The target is PdxT, a subunit of pyridoxal 5'-phosphate synthase from Arthrobacter sp.

Target sequence: MTNPPSTDYSRAGAGLRIGVLALQGDFREHLRAAEATGATGIGIRRPSELDGIDGLIIPGGESTAIDKLARAFELADPLRKLIAEGLPVYGSCAGMILLADEIADPATDLAGNPQQTFGGLDITVRRNAFGRQRESFEIDLEFKGLGFSDTGSGVAPVHAVFIRGPWVERVGPGVEVLAQVEPADPAHASHAAALQGTARIVAVRSGHLLATSFHPEVTGEKRVHELFIRMIRGEA

Its binding site combines a nonpolar patch (L23, A65, L69, A72, F73) with charged residues, including R28, R45, R46, K68, R71 and E74.

The starting design is a 69-residue minibinder: QFDISGLPPLLKRLYRRFTRLMQEYADTGGDPDVDDDIYDVMRQIFTNLKDEGSPVYKQFMRRFHAFIR

All structures and binding outcomes here are computed predictions, not measurements. Each trial edits the baseline, meaning the best design so far.

## Trial 1

Q: The binder's F64, in helix 3, rests against target F73. What does F64V do?

A: Computed binding goes up, and the edit is kept. Valine still touches F73, so a compact nonpolar group may fit here more easily than a ring.

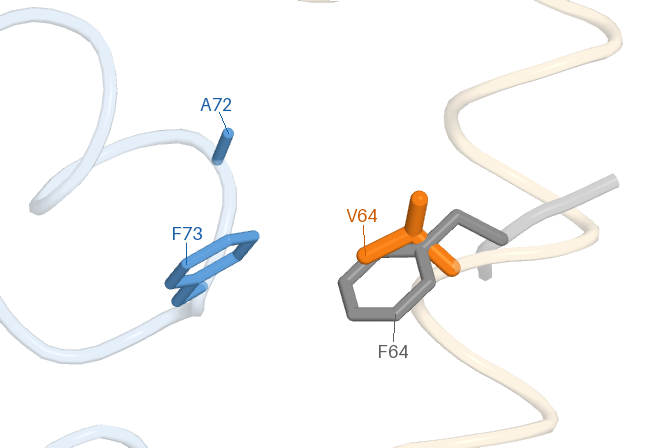
F64V near target A72 and F73, with the old side chain gray, the new one orange and target residues blue. Each close-up shows one of several predicted models, with close polar atoms joined by dashes; the text counts only contacts that most of the models share.

## Trial 2

Q: In binder helix 2, R43 hydrogen-bonds to the target backbone at A22 and L23 and contacts L23 and L69. How does R43K fare?

A: Predicted affinity is about the same, so R43 stays. Lysine keeps the A22 bond and touches target L23 and F73, apparently an adequate substitute.

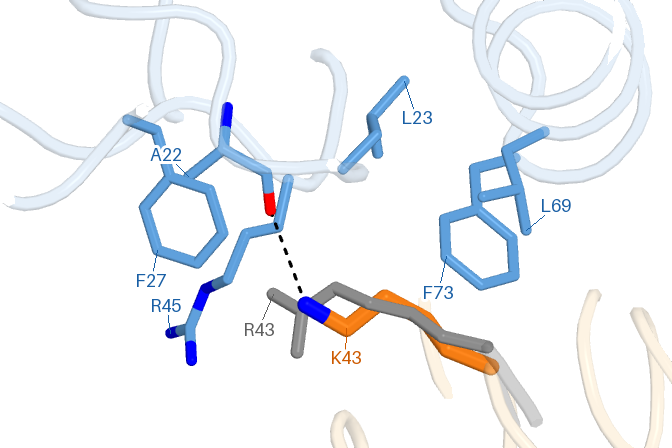
R43K among target A22, L23, L69 and F73.

## Trial 3

Q: The binder's I68, in helix 3, lies against target F73 and E74. What follows from I68S?

A: Computed binding goes down sharply, and I68 stays. The binder can no longer be placed reliably, perhaps because small, polar serine cannot cover F73.

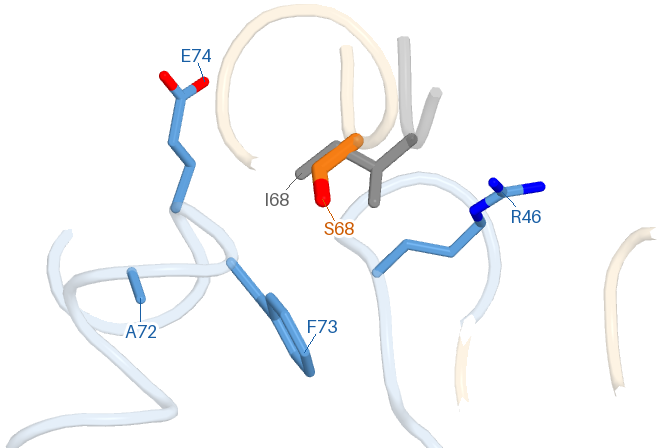
I68S near target R46, F73 and E74.

## Trial 4

Q: Binder loop residue L49 makes a backbone hydrogen bond with target K68. What does L49F change?

A: Computed binding holds level, and the baseline stands. Phenylalanine only grazes K68, while binder E52 switches its salt bridge from target R71 to K68. The ring seems to find little to grip.

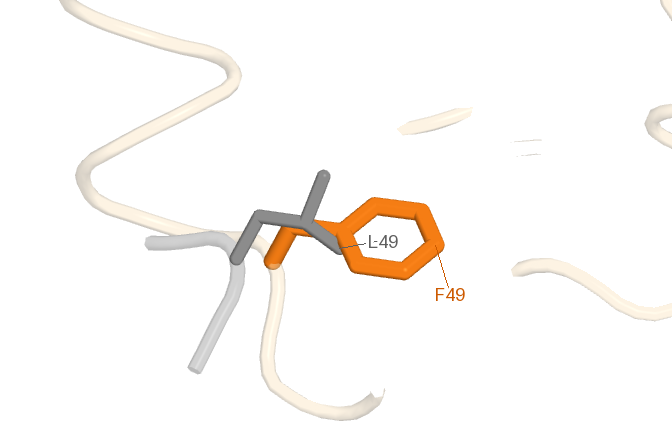
L49F, with no target residue close enough to show.

## Trial 5

Q: F67, in binder helix 3, scarcely reaches target R46. What happens with F67Y?

A: Predicted affinity hardly moves, so F67 stays. Tyrosine also just brushes R46, suggesting that its hydroxyl gains no useful partner.

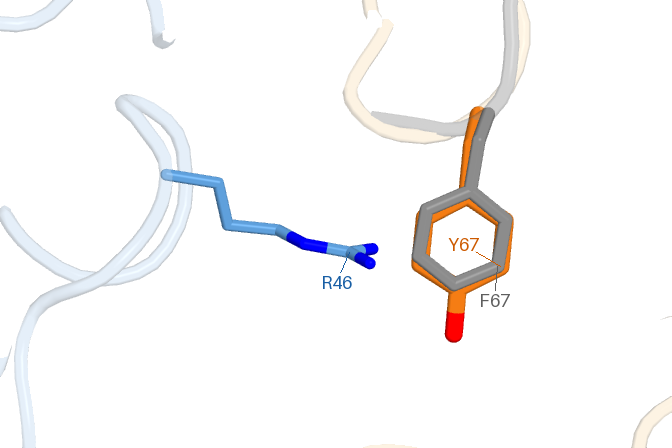
F67Y beside target R46.

## Trial 6

Q: D35, in binder helix 2, forms salt bridges with target R45 and R46. How does D35E compare?

A: It is predicted to strengthen binding and joins the baseline. Both bridges persist, while binder I68 gains contact with R46 and binder E52 pairs with target K68, though some other contacts lapse. The longer acid may reach the arginines more comfortably.

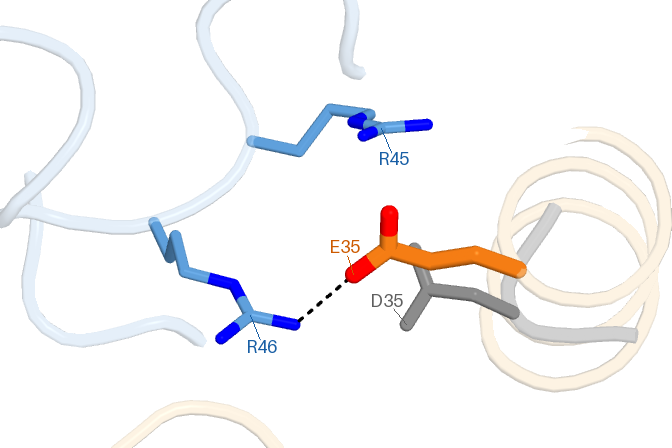
D35E beside target R45 and R46.

## Trial 7

Q: Y39, in binder helix 2, leans on target R45 and F73 and hydrogen-bonds to R46. What does Y39E do?

A: Predicted affinity decreases greatly, and the edit is dropped. No dependable binding arrangement emerges. Despite the nearby arginines, a charge may be costly so close to nonpolar F73.

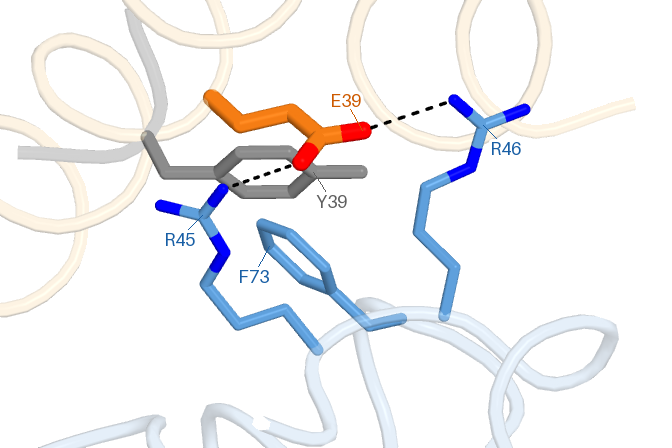
Y39E near target R45, R46 and F73.

## Trial 8

Q: Binder I68 now touches target R46, F73 and E74. What is the effect of I68W?

A: This variant is a far poorer predicted binder, so I68 stays. Its placement on the target is uncertain, and tryptophan is probably too bulky for the space.

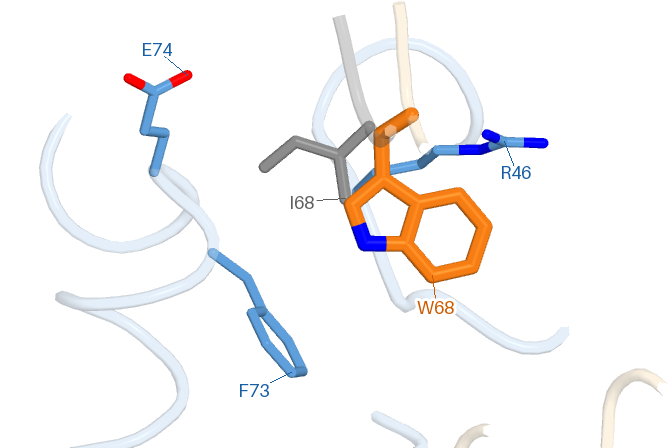
I68W near target R46, F73 and E74.

## Trial 9

Q: F46, in binder helix 2, sits against target K68, L69 and A72. How does F46L fare?

A: The edit is predicted to stabilize the complex and is carried forward. Leucine contacts target L69 and F73 and makes a backbone hydrogen bond with K68. Binder L49 also bonds to K68, and binder E52 regains target R71. A smaller side chain may let this stretch settle better.

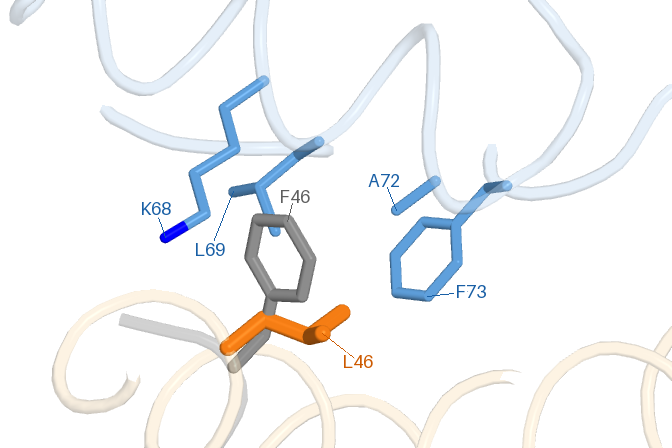
F46L among target K68, L69, A72 and F73.

## Trial 10

Q: Binder V64 contacts target F73. What comes of V64Y?

A: Computed binding goes down steeply, so V64 stays. No reliable complex is modelled. As valine also outperforms phenylalanine, crowding is a likely cause, possibly worsened by burying a hydroxyl.

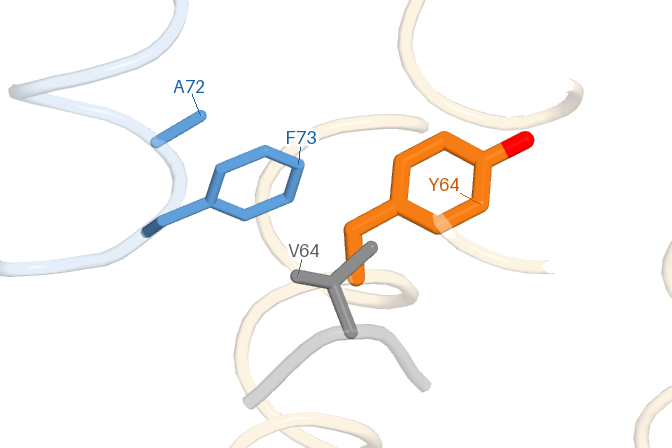
V64Y near target A72 and F73.

## Trial 11

Q: T47, in binder helix 2, only skims target K68. What does T47S do?

A: Predicted affinity is essentially unchanged, and the baseline stands. Serine has no consistent target contact, but there seems to be little to lose.

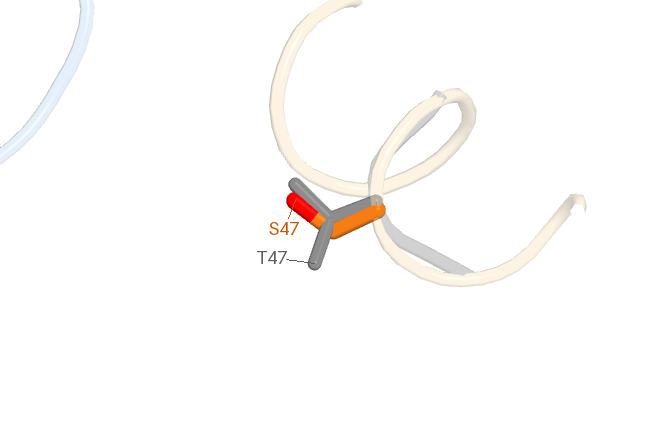
T47S, with no target residue near enough to draw.

## Trial 12

Q: D40, in binder helix 2, makes marginal contact with target R28. How does D40E compare?

A: Computed binding stays about level, so D40 remains. The longer acid still hardly reaches R28, which probably explains why the opposite charges bring no gain.

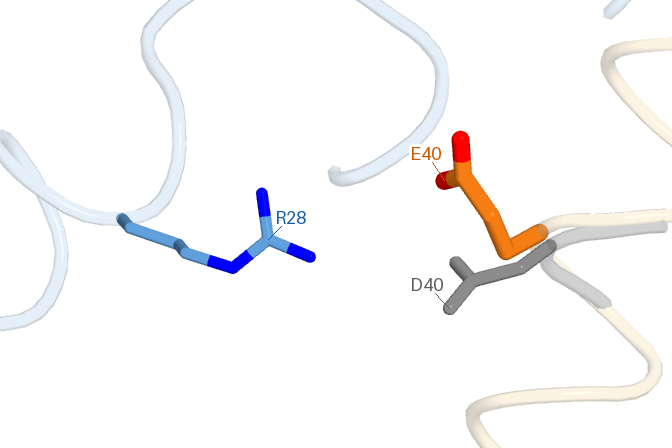
D40E near target R28.

## Trial 13

Q: Y57, in binder helix 3, rests on target K68. What happens with Y57E?

A: The variant is a comparable predicted binder and is not adopted. Glutamate makes no lasting target contact. Binder D51 gains a salt bridge with K68 as binder E52 loses its bridge to target R71, changes that may cancel.

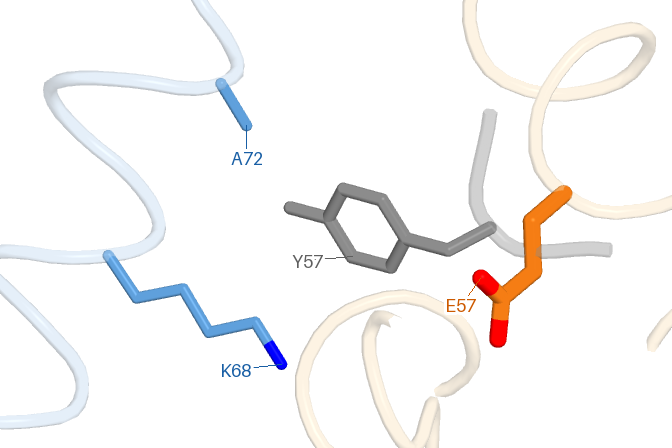
Y57E near target K68 and A72.

## Trial 14

Q: In the current baseline, binder I68 contacts target F73 and E74. What does I68K do?

A: It is predicted to weaken binding greatly and is discarded. The lysine touches F73 and forms a salt bridge with E74, while binder E35 comes near the like-charged target E49. These contacts do not fully explain the loss, but burying a charge beside F73 may cost more than the bridge repays.

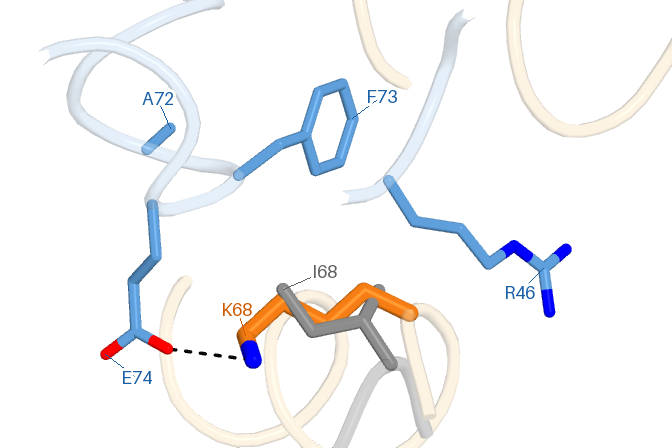
I68K near target R46, F73 and E74.

## Trial 15

Q: Binder R43 bonds to the target backbone at A22 and L23, touches L23, L69 and F73, and lies near the target's positive R28. How does R43Q fare?

A: Computed binding barely changes, so R43 stays. Glutamine keeps the bonds and packing without the like-charge pairing, suggesting that the positive charge matters little here.

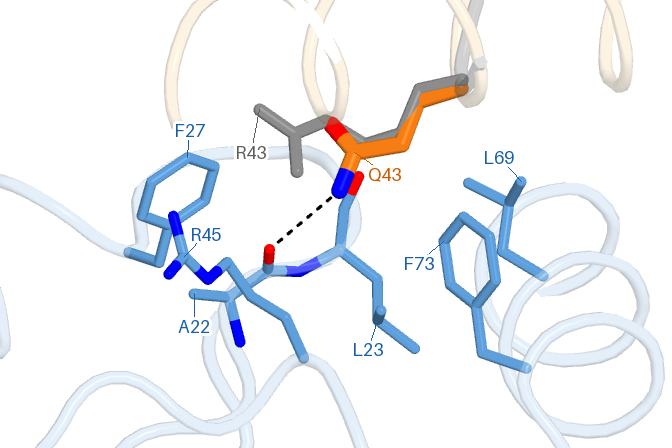
R43Q among target A22, L23, L69 and F73.

## Trial 16

Q: Binder Y39 still contacts target R45 and F73 and hydrogen-bonds to R46. What follows from Y39T?

A: Predicted affinity is similar, and Y39 stays. The binder shifts, with threonine touching target L23, R45 and F73 and hydrogen-bonding to R45. Binder D36 gains target F27 and R28, perhaps offsetting binder R43's lost backbone bonds.

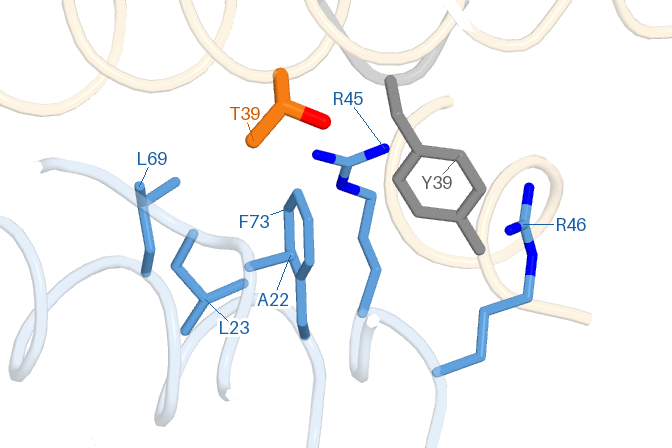
Y39T among target L23, R45, R46 and F73.

## Trial 17

Q: Binder T47 has only a glancing contact with target K68. What does T47L do?

A: Predicted affinity increases, and the edit is kept. Leucine reaches target A65 and L69, and binder L46 gains contact with target A72. The longer side chain likely covers nonpolar surface that threonine and serine miss.

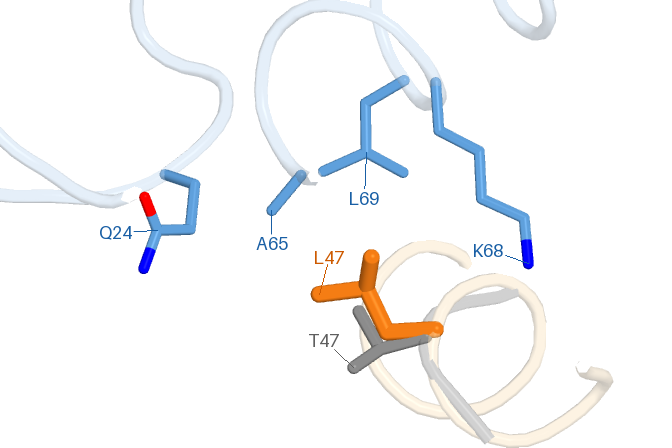
T47L near target Q24, A65, K68 and L69.

## The resulting design

The best design carries D35E/F46L/T47L/F64V and is a far better predicted binder than the start, with a confidently modelled interface.

Final sequence: QFDISGLPPLLKRLYRRFTRLMQEYADTGGDPDVEDDIYDVMRQILLNLKDEGSPVYKQFMRRVHAFIR

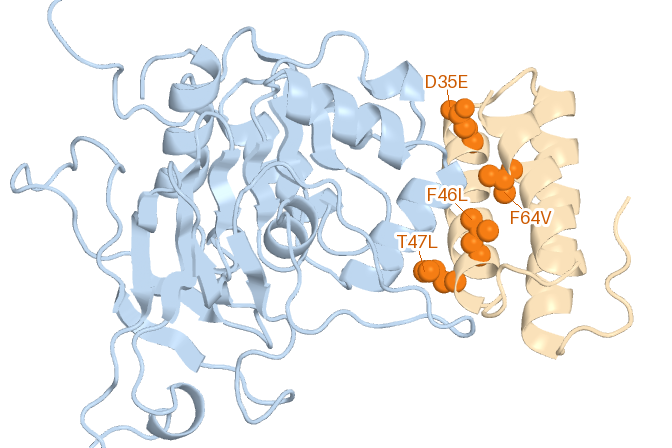
The final complex, with the target pale blue, the binder pale orange and side chains that differ from the start as orange spheres.

## What the target wants

The predictions favor aliphatic side chains over the target's nonpolar patch: binder L46 and L47 against target L69, and binder V64 and I68 against target F73. They also favor glutamate over aspartate at binder position 35, facing target R45 and R46 alongside the unedited binder D36.

Binder positions 39 and 43 support the interface but allow some choice. Tyrosine or threonine serves at 39, the latter with a shifted pose, and arginine, lysine or glutamine at 43 can bond to the target backbone. The edits tried at binder positions 40, 49, 57 and 67 make little predicted difference.

The predictions argue most strongly against mismatches around target F73. In the binder, that means avoiding glutamate at 39, aromatic rings at 64 (especially tyrosine), and a small polar, very bulky or positively charged side chain at 68.